Q: What chemical problem does this site on the DUF488 domain-containing protein from Flavobacteriales pose?

A: It mixes greasy helical surface with charged side chains and a polar tail. A binder must cover the nonpolar parts while replacing the hydrogen bonds that polar groups would make with water. The structures and binding changes discussed here are computed, not measured.

Q: The target is: MKINLKRIYQAKENSDGFRILVDKIYPRGIKKENLDVDLWDKEIAPSDTLRKAFHASDDFETFKTSYWEELSGNPHTADFLQLLQGKEVITLLTASKDVNHCQLPILQEFIEASISKEPS

The starting minibinder, our first template, is: EWIDISKEEALKILEEKGKEFLPFVKKARAVKVKEGKDYVIVNLKLPEEDGIEPILRLIFYVVNGKNFAFVIYWEKKGDRWVIINAFRVEIKQ

A model of the two together, with the target as the first chain:
Amino acid sequence: MKINLKRIYQAKENSDGFRILVDKIYPRGIKKENLDVDLWDKEIAPSDTLRKAFHASDDFETFKTSYWEELSGNPHTADFLQLLQGKEVITLLTASKDVNHCQLPILQEFIEASISKEPS
Amino acid sequence: EWIDISKEEALKILEEKGKEFLPFVKKARAVKVKEGKDYVIVNLKLPEEDGIEPILRLIFYVVNGKNFAFVIYWEKKGDRWVIINAFRVEIKQ
């Protein structure tokens, strides 16, 4: 499984595979008919409390551990992981300006830890 | 990187990280471990039944001084892997 991290504002590419928006808040400046994603999963996105705390502190280490706790404790997580099974390419999307300084790399690592196949 | 380990080695790891999972090590046919920066994954391959191989994946991590395991129960049939359940457990010391 390949996981890409992109901004929702970047052009869709055929190589993106299954496209998932992982934000609680709808992206500004995109009409609903133009939201080109296969899934908007608000439940897997960081809580509003955690998002606001990270915005205020810029403490990525605390954000990472807290989001990992939210993911692991969320009853929706099993369904989310089951949905991803069998997909060859997934693209995680956010409105955040820096895809490497947000929830996306944390969620990528959580998915990889959870569903990566061990070598036979 | 996944590493094959013995049952004896697996018992030592779980004695430290999660004693409640020790009974599964006794049943396990094979154990693999993968270390990440902030977590450790232990895969317990359980006995096959009716062409289905159960796999218990344990992801151990720490948040605010508390120890957790994210538990994923897999079923493997041939090349197909299916998650049956996934949930968090707090590890009490």

Would the binder swaps R57→E and I72→E make binding worse or better?

A: Far worse, by prediction, so the template stays. Binder R57 hydrogen-bonds to the backbone of target A113, S114 and S116, which glutamate only grazes. E72 gains a hydrogen bond to target S114, but two new acids probably suit this helix end poorly, since its carbonyls favor donors.

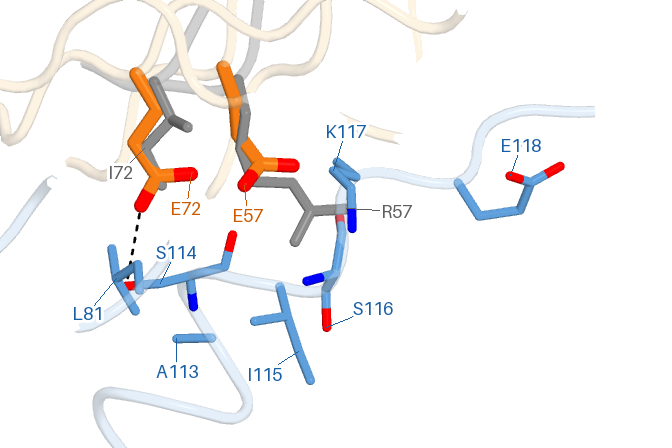
R57→E and I72→E near target A113, S114 and S116, with old side chains gray, new ones orange and target residues blue. In every panel, a dashed line is a polar contact in that particular model; the discussion ignores those that don't recur across predictions.

Q: True or false: K32→R, F68→Y and R88→L would favor binding.

A: True, as modelled, and this becomes the template. R32 adds a salt bridge with target E118 and a hydrogen bond to the P119 backbone. Y68 hydrogen-bonds to target E69, which phenylalanine hardly reaches. L88 gives up arginine's bond to that residue's backbone but still covers target S72 and G73. No single swap can take the credit.

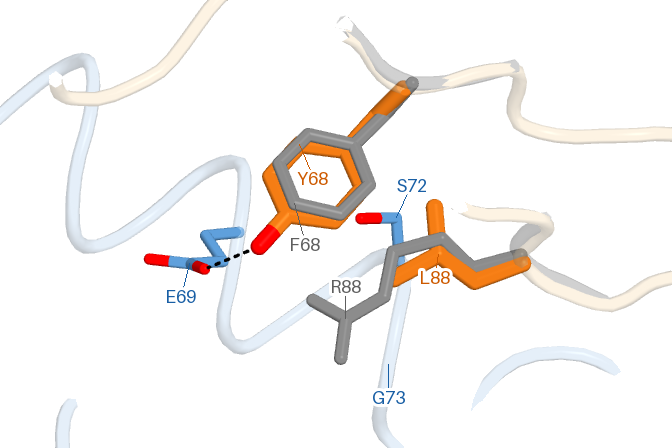
R88→L and F68→Y beside target E69, S72 and G73.

Q: Consider W2→F. Does it raise, lower or preserve binding?

A: It lowers predicted binding sharply and is dropped. Tryptophan lies against target E118 and P119, whereas phenylalanine meets K117, and binder R32 loses its hold on E118. The larger ring may help position the target's tail.

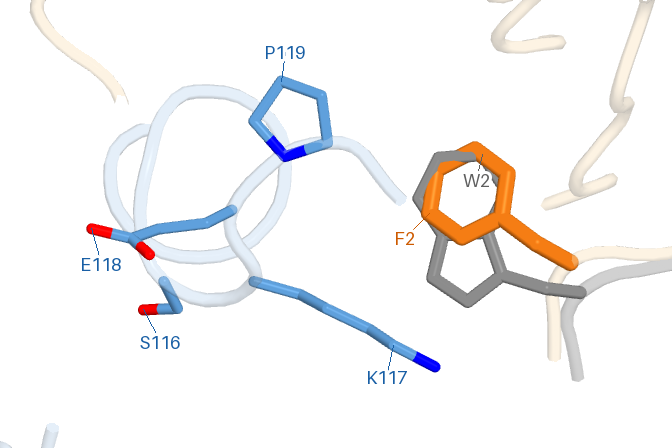
W2→F beside target K117, E118 and P119.

Q: How would you rate W2→F together with W74→Y?

A: Very harmful, most likely, so neither is kept. Y74 trades contact with target Q85 for a hydrogen bond to the S114 backbone. F2 keeps tryptophan's partners here, target E118 and P119, so merely touching them seems insufficient.

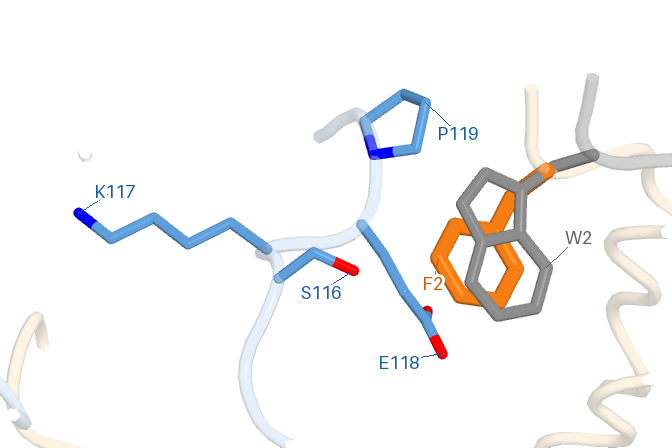
W2→F with target residues S116 to P119.

Q: Would W2→F with R32→K strengthen the grip?

A: No, the modelled grip weakens greatly, and the template stands. F2 shifts to target K117, while binder positions 32, 43 and 45 all let go of target E118. W2→F does badly alone, so lysine need not be to blame.

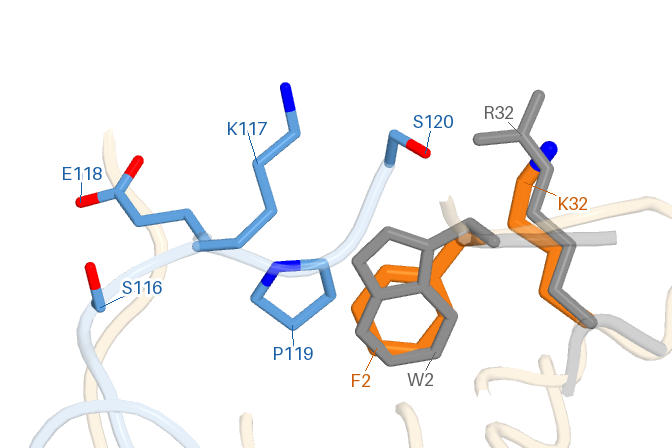
R32→K and W2→F near target E118, P119 and S120.

Q: Do V63→T, F70→E and L88→V leave binding unchanged?

A: No, predicted binding falls steeply, and all are discarded. Binder F70 normally rests on target S72, L81 and F110, where burying an acid would plausibly be costly. No reliable bound structure emerges, however, so contacts cannot settle the cause.

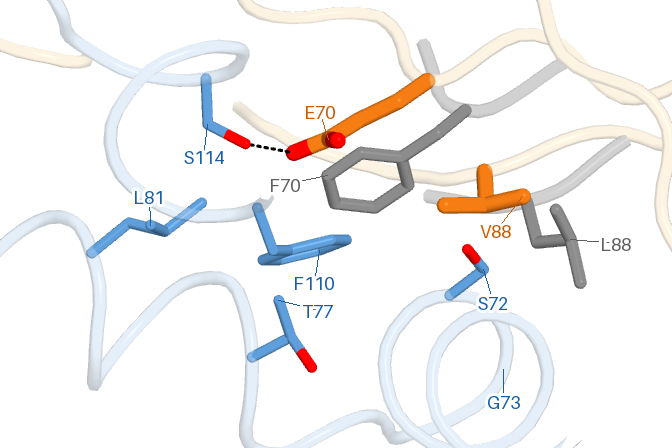
F70→E and L88→V near target S72, G73, L81 and F110.

Q: Would Y61→F and W74→Y make binding worse or better?

A: Better, the prediction says, giving a new template. F61 loses the hydrogen bond to target S72 but lies across W68, E69 and S72. Y74 exchanges packing on target Q85 and I115 for a bond to the S114 backbone. Its earlier poor showing may therefore reflect the accompanying W2→F.

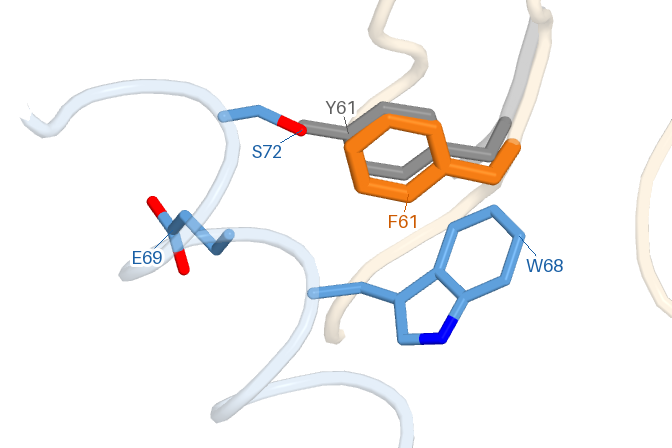
Y61→F against target W68, E69 and S72.

Q: True or false: R32→E, F61→I and L88→Y would favor binding.

A: False; they are expected to disfavor it strongly and are set aside. The design has no trustworthy placement on the target, so explanations are guesses. An acid replaces the arginine paired with target E118, isoleucine removes the ring beside target W68, and tyrosine may crowd target G73.

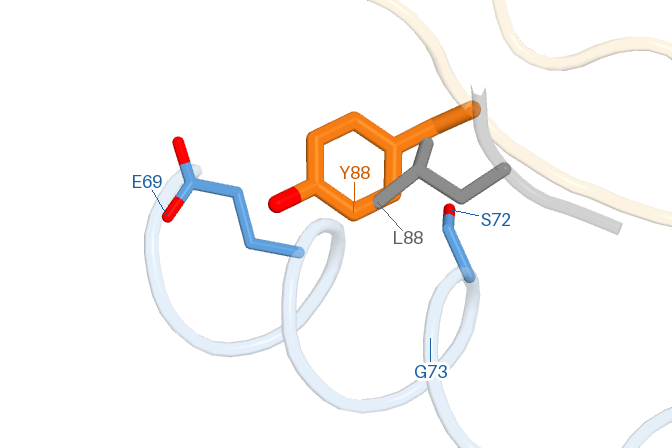
L88→Y near target E69, S72 and G73.

Q: Consider W2→F, E20→Q and K45→V. Do they raise, lower or preserve binding?

A: They lower it in the model, and the template stays. V45 cannot reproduce lysine's salt bridge with target E118. F2 retains contact with target E118 and P119, and binder position 20 has no steady partner either way. The lost charge and smaller ring could both contribute.

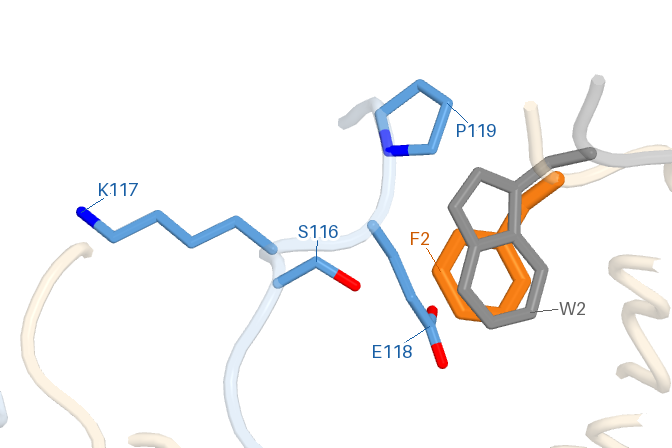
W2→F alongside target E118 and P119.

Q: How would you rate Y39→P, Y68→K and L88→V?

A: Predicted to be very harmful, so none is kept. Binder Y39 spans target W68, E109 and A113, while proline reaches only W68. V88 loses target G73, and binder W2 loses the tail. K68 forms a salt bridge with target E69, apparently too little compensation.

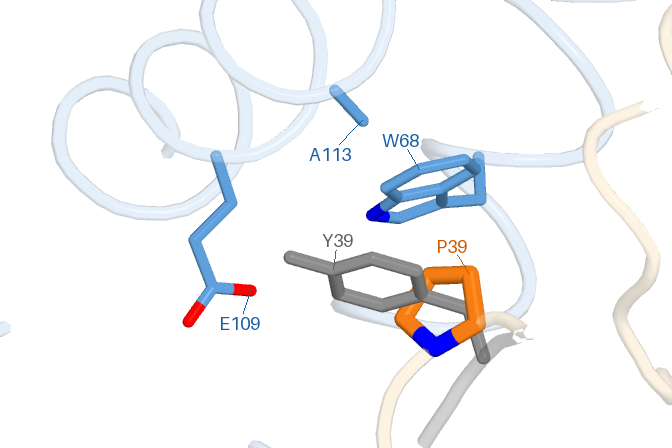
Y39→P near target W68, E109 and A113.

Q: Would Y39→K and F70→H strengthen the grip?

A: No, the computed grip is much weaker, and both are dropped. K39 pairs with target E109, but loses A113 and approaches the like-charged K64. H70 keeps target S72 and F110 but loses L81. These patches seem to prefer large, mostly nonpolar rings.

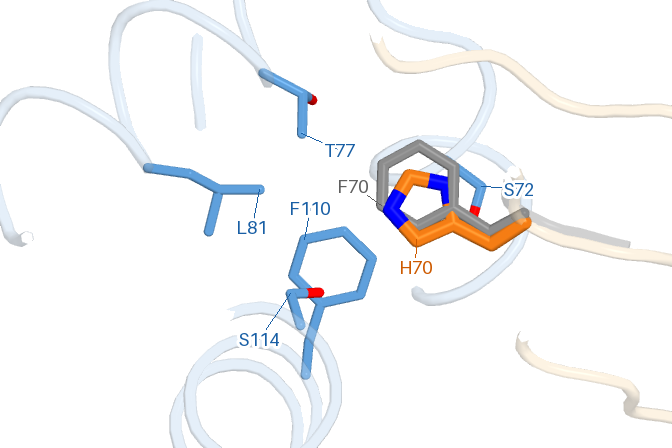
F70→H near target S72, L81 and F110.

Q: Does V63→S leave binding unchanged?

A: No, predicted binding goes up, and this becomes the template. Serine keeps valine's contacts with target T65 and E69, adding hydrogen bonds to the T65 backbone and to E69. A small hydroxyl appears to suit this polar edge.

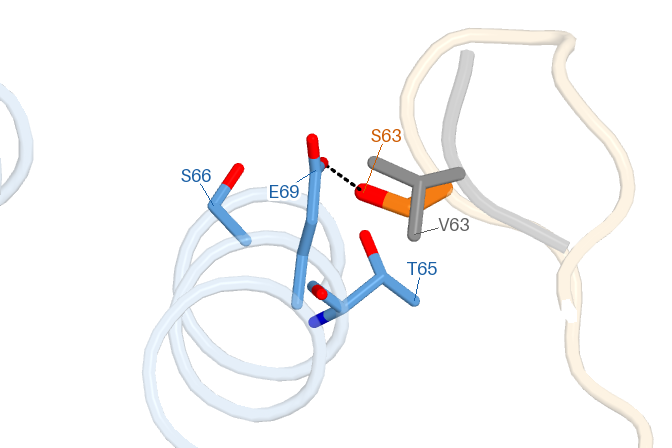
V63→S beside target T65, S66 and E69.

Q: Would R32→K, E35→P and L88→R make binding worse or better?

A: Neither, as modelled, so the template stands. K32 still touches target E118, without arginine's salt bridge or bond to P119. R88 covers target S72 and G73 and adds bonds to the backbone of E69 and S72. Binder position 35 has no lasting contact. Losses and gains might cancel, or each might be small.

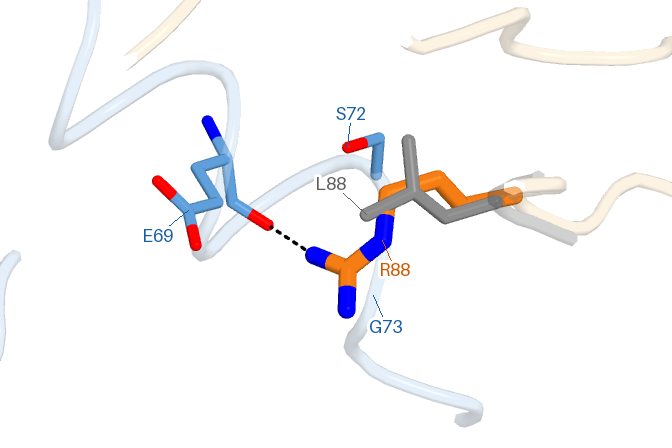
L88→R beside target E69, S72 and G73.

Q: True or false: R32→K alone would favor binding.

A: False; predicted binding is about the same, and arginine stays. Lysine retains only the packing against target E118, so arginine's extra bonds seem dispensable in this template.

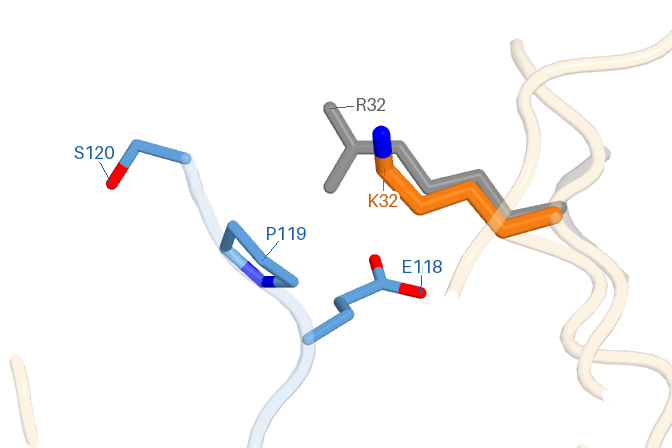
R32→K near target E118, P119 and S120.

Q: Consider R32→L. Does it raise, lower or preserve binding?

A: It lowers computed binding greatly and is discarded. Leucine loses arginine's contacts with target E118 and P119 and finds no steady replacement. Since lysine is tolerated, a long, positive side chain is probably what matters.

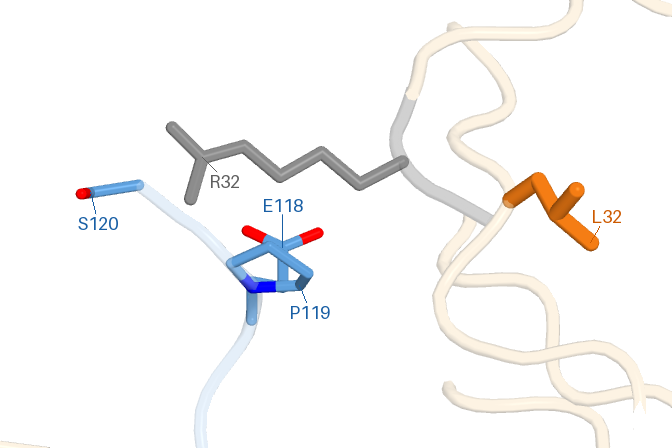
R32→L near target E118, P119 and S120.

Q: How would you rate N43→D and F61→Y?

A: Harmful, according to the prediction, so the template stays. Binder N43 hydrogen-bonds to target E118; aspartate loses contact, perhaps through repulsion, and binder W2 and R32 also lose packing on the tail. Y61 bonds to target S72 and the W68 backbone, but no longer packs on E69 or S72.

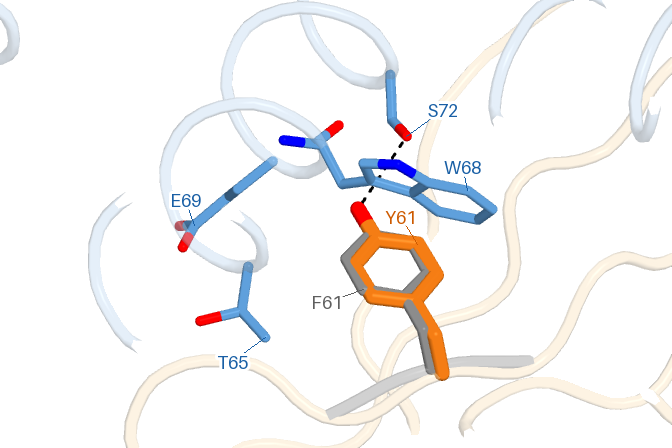
F61→Y among target W68, E69 and S72.

Q: Would W2→M, W81→T and I83→V strengthen the grip?

A: No, they are expected to weaken it and are left out. M2 only brushes target E118. T81 touches target Q85 but loses tryptophan's backbone bond there and its packing on K117 and E118. V83 reaches more of the target, including A78 and Q85, which seemingly cannot offset removing two broad rings from the tail.

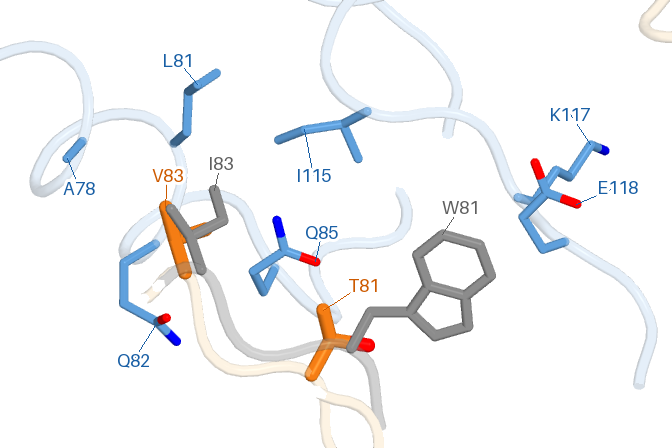
I83→V and W81→T near target A78, L81, Q82, Q85, K117 and E118.

Q: Which design is best overall?

A: The one carrying K32→R, Y61→F, V63→S, F68→Y, W74→Y and R88→L. It is predicted to bind far better than the start, with a confidently modelled interface. Its sequence is: EWIDISKEEALKILEEKGKEFLPFVKKARAVRVKEGKDYVIVNLKLPEEDGIEPILRLIFFVSNGKNYAFVIYYEKKGDRWVIINAFLVEIKQ

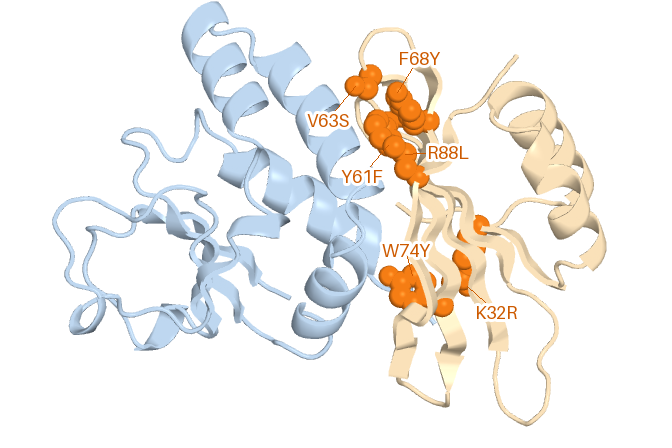
The final complex, with the target pale blue, the binder pale orange and side chains that differ from the start as orange spheres.

Q: What does this target want from a binder?

A: At the target's tail, the predictions favor binder W2 against E118 and P119, with arginine or lysine at binder position 32. Swaps made singly support both choices. Grouped swaps suggest also keeping binder N43, K45 and W81 around target E118.

Along the helices, they favor aromatic cover: binder Y39 and F61 by target W68, and binder F70 on target L81 and F110. Polar groups want donors: binder S63 and Y68 for target E69, and binder R57 and Y74 for the backbone around target S114. Of these, only S63 is tested alone. Binder position 88 appears to accept leucine or arginine.

The predictions argue against phenylalanine at binder position 2 or leucine at 32 and, less certainly, against acids facing the target's tail or helix end and polar replacements for binder F70.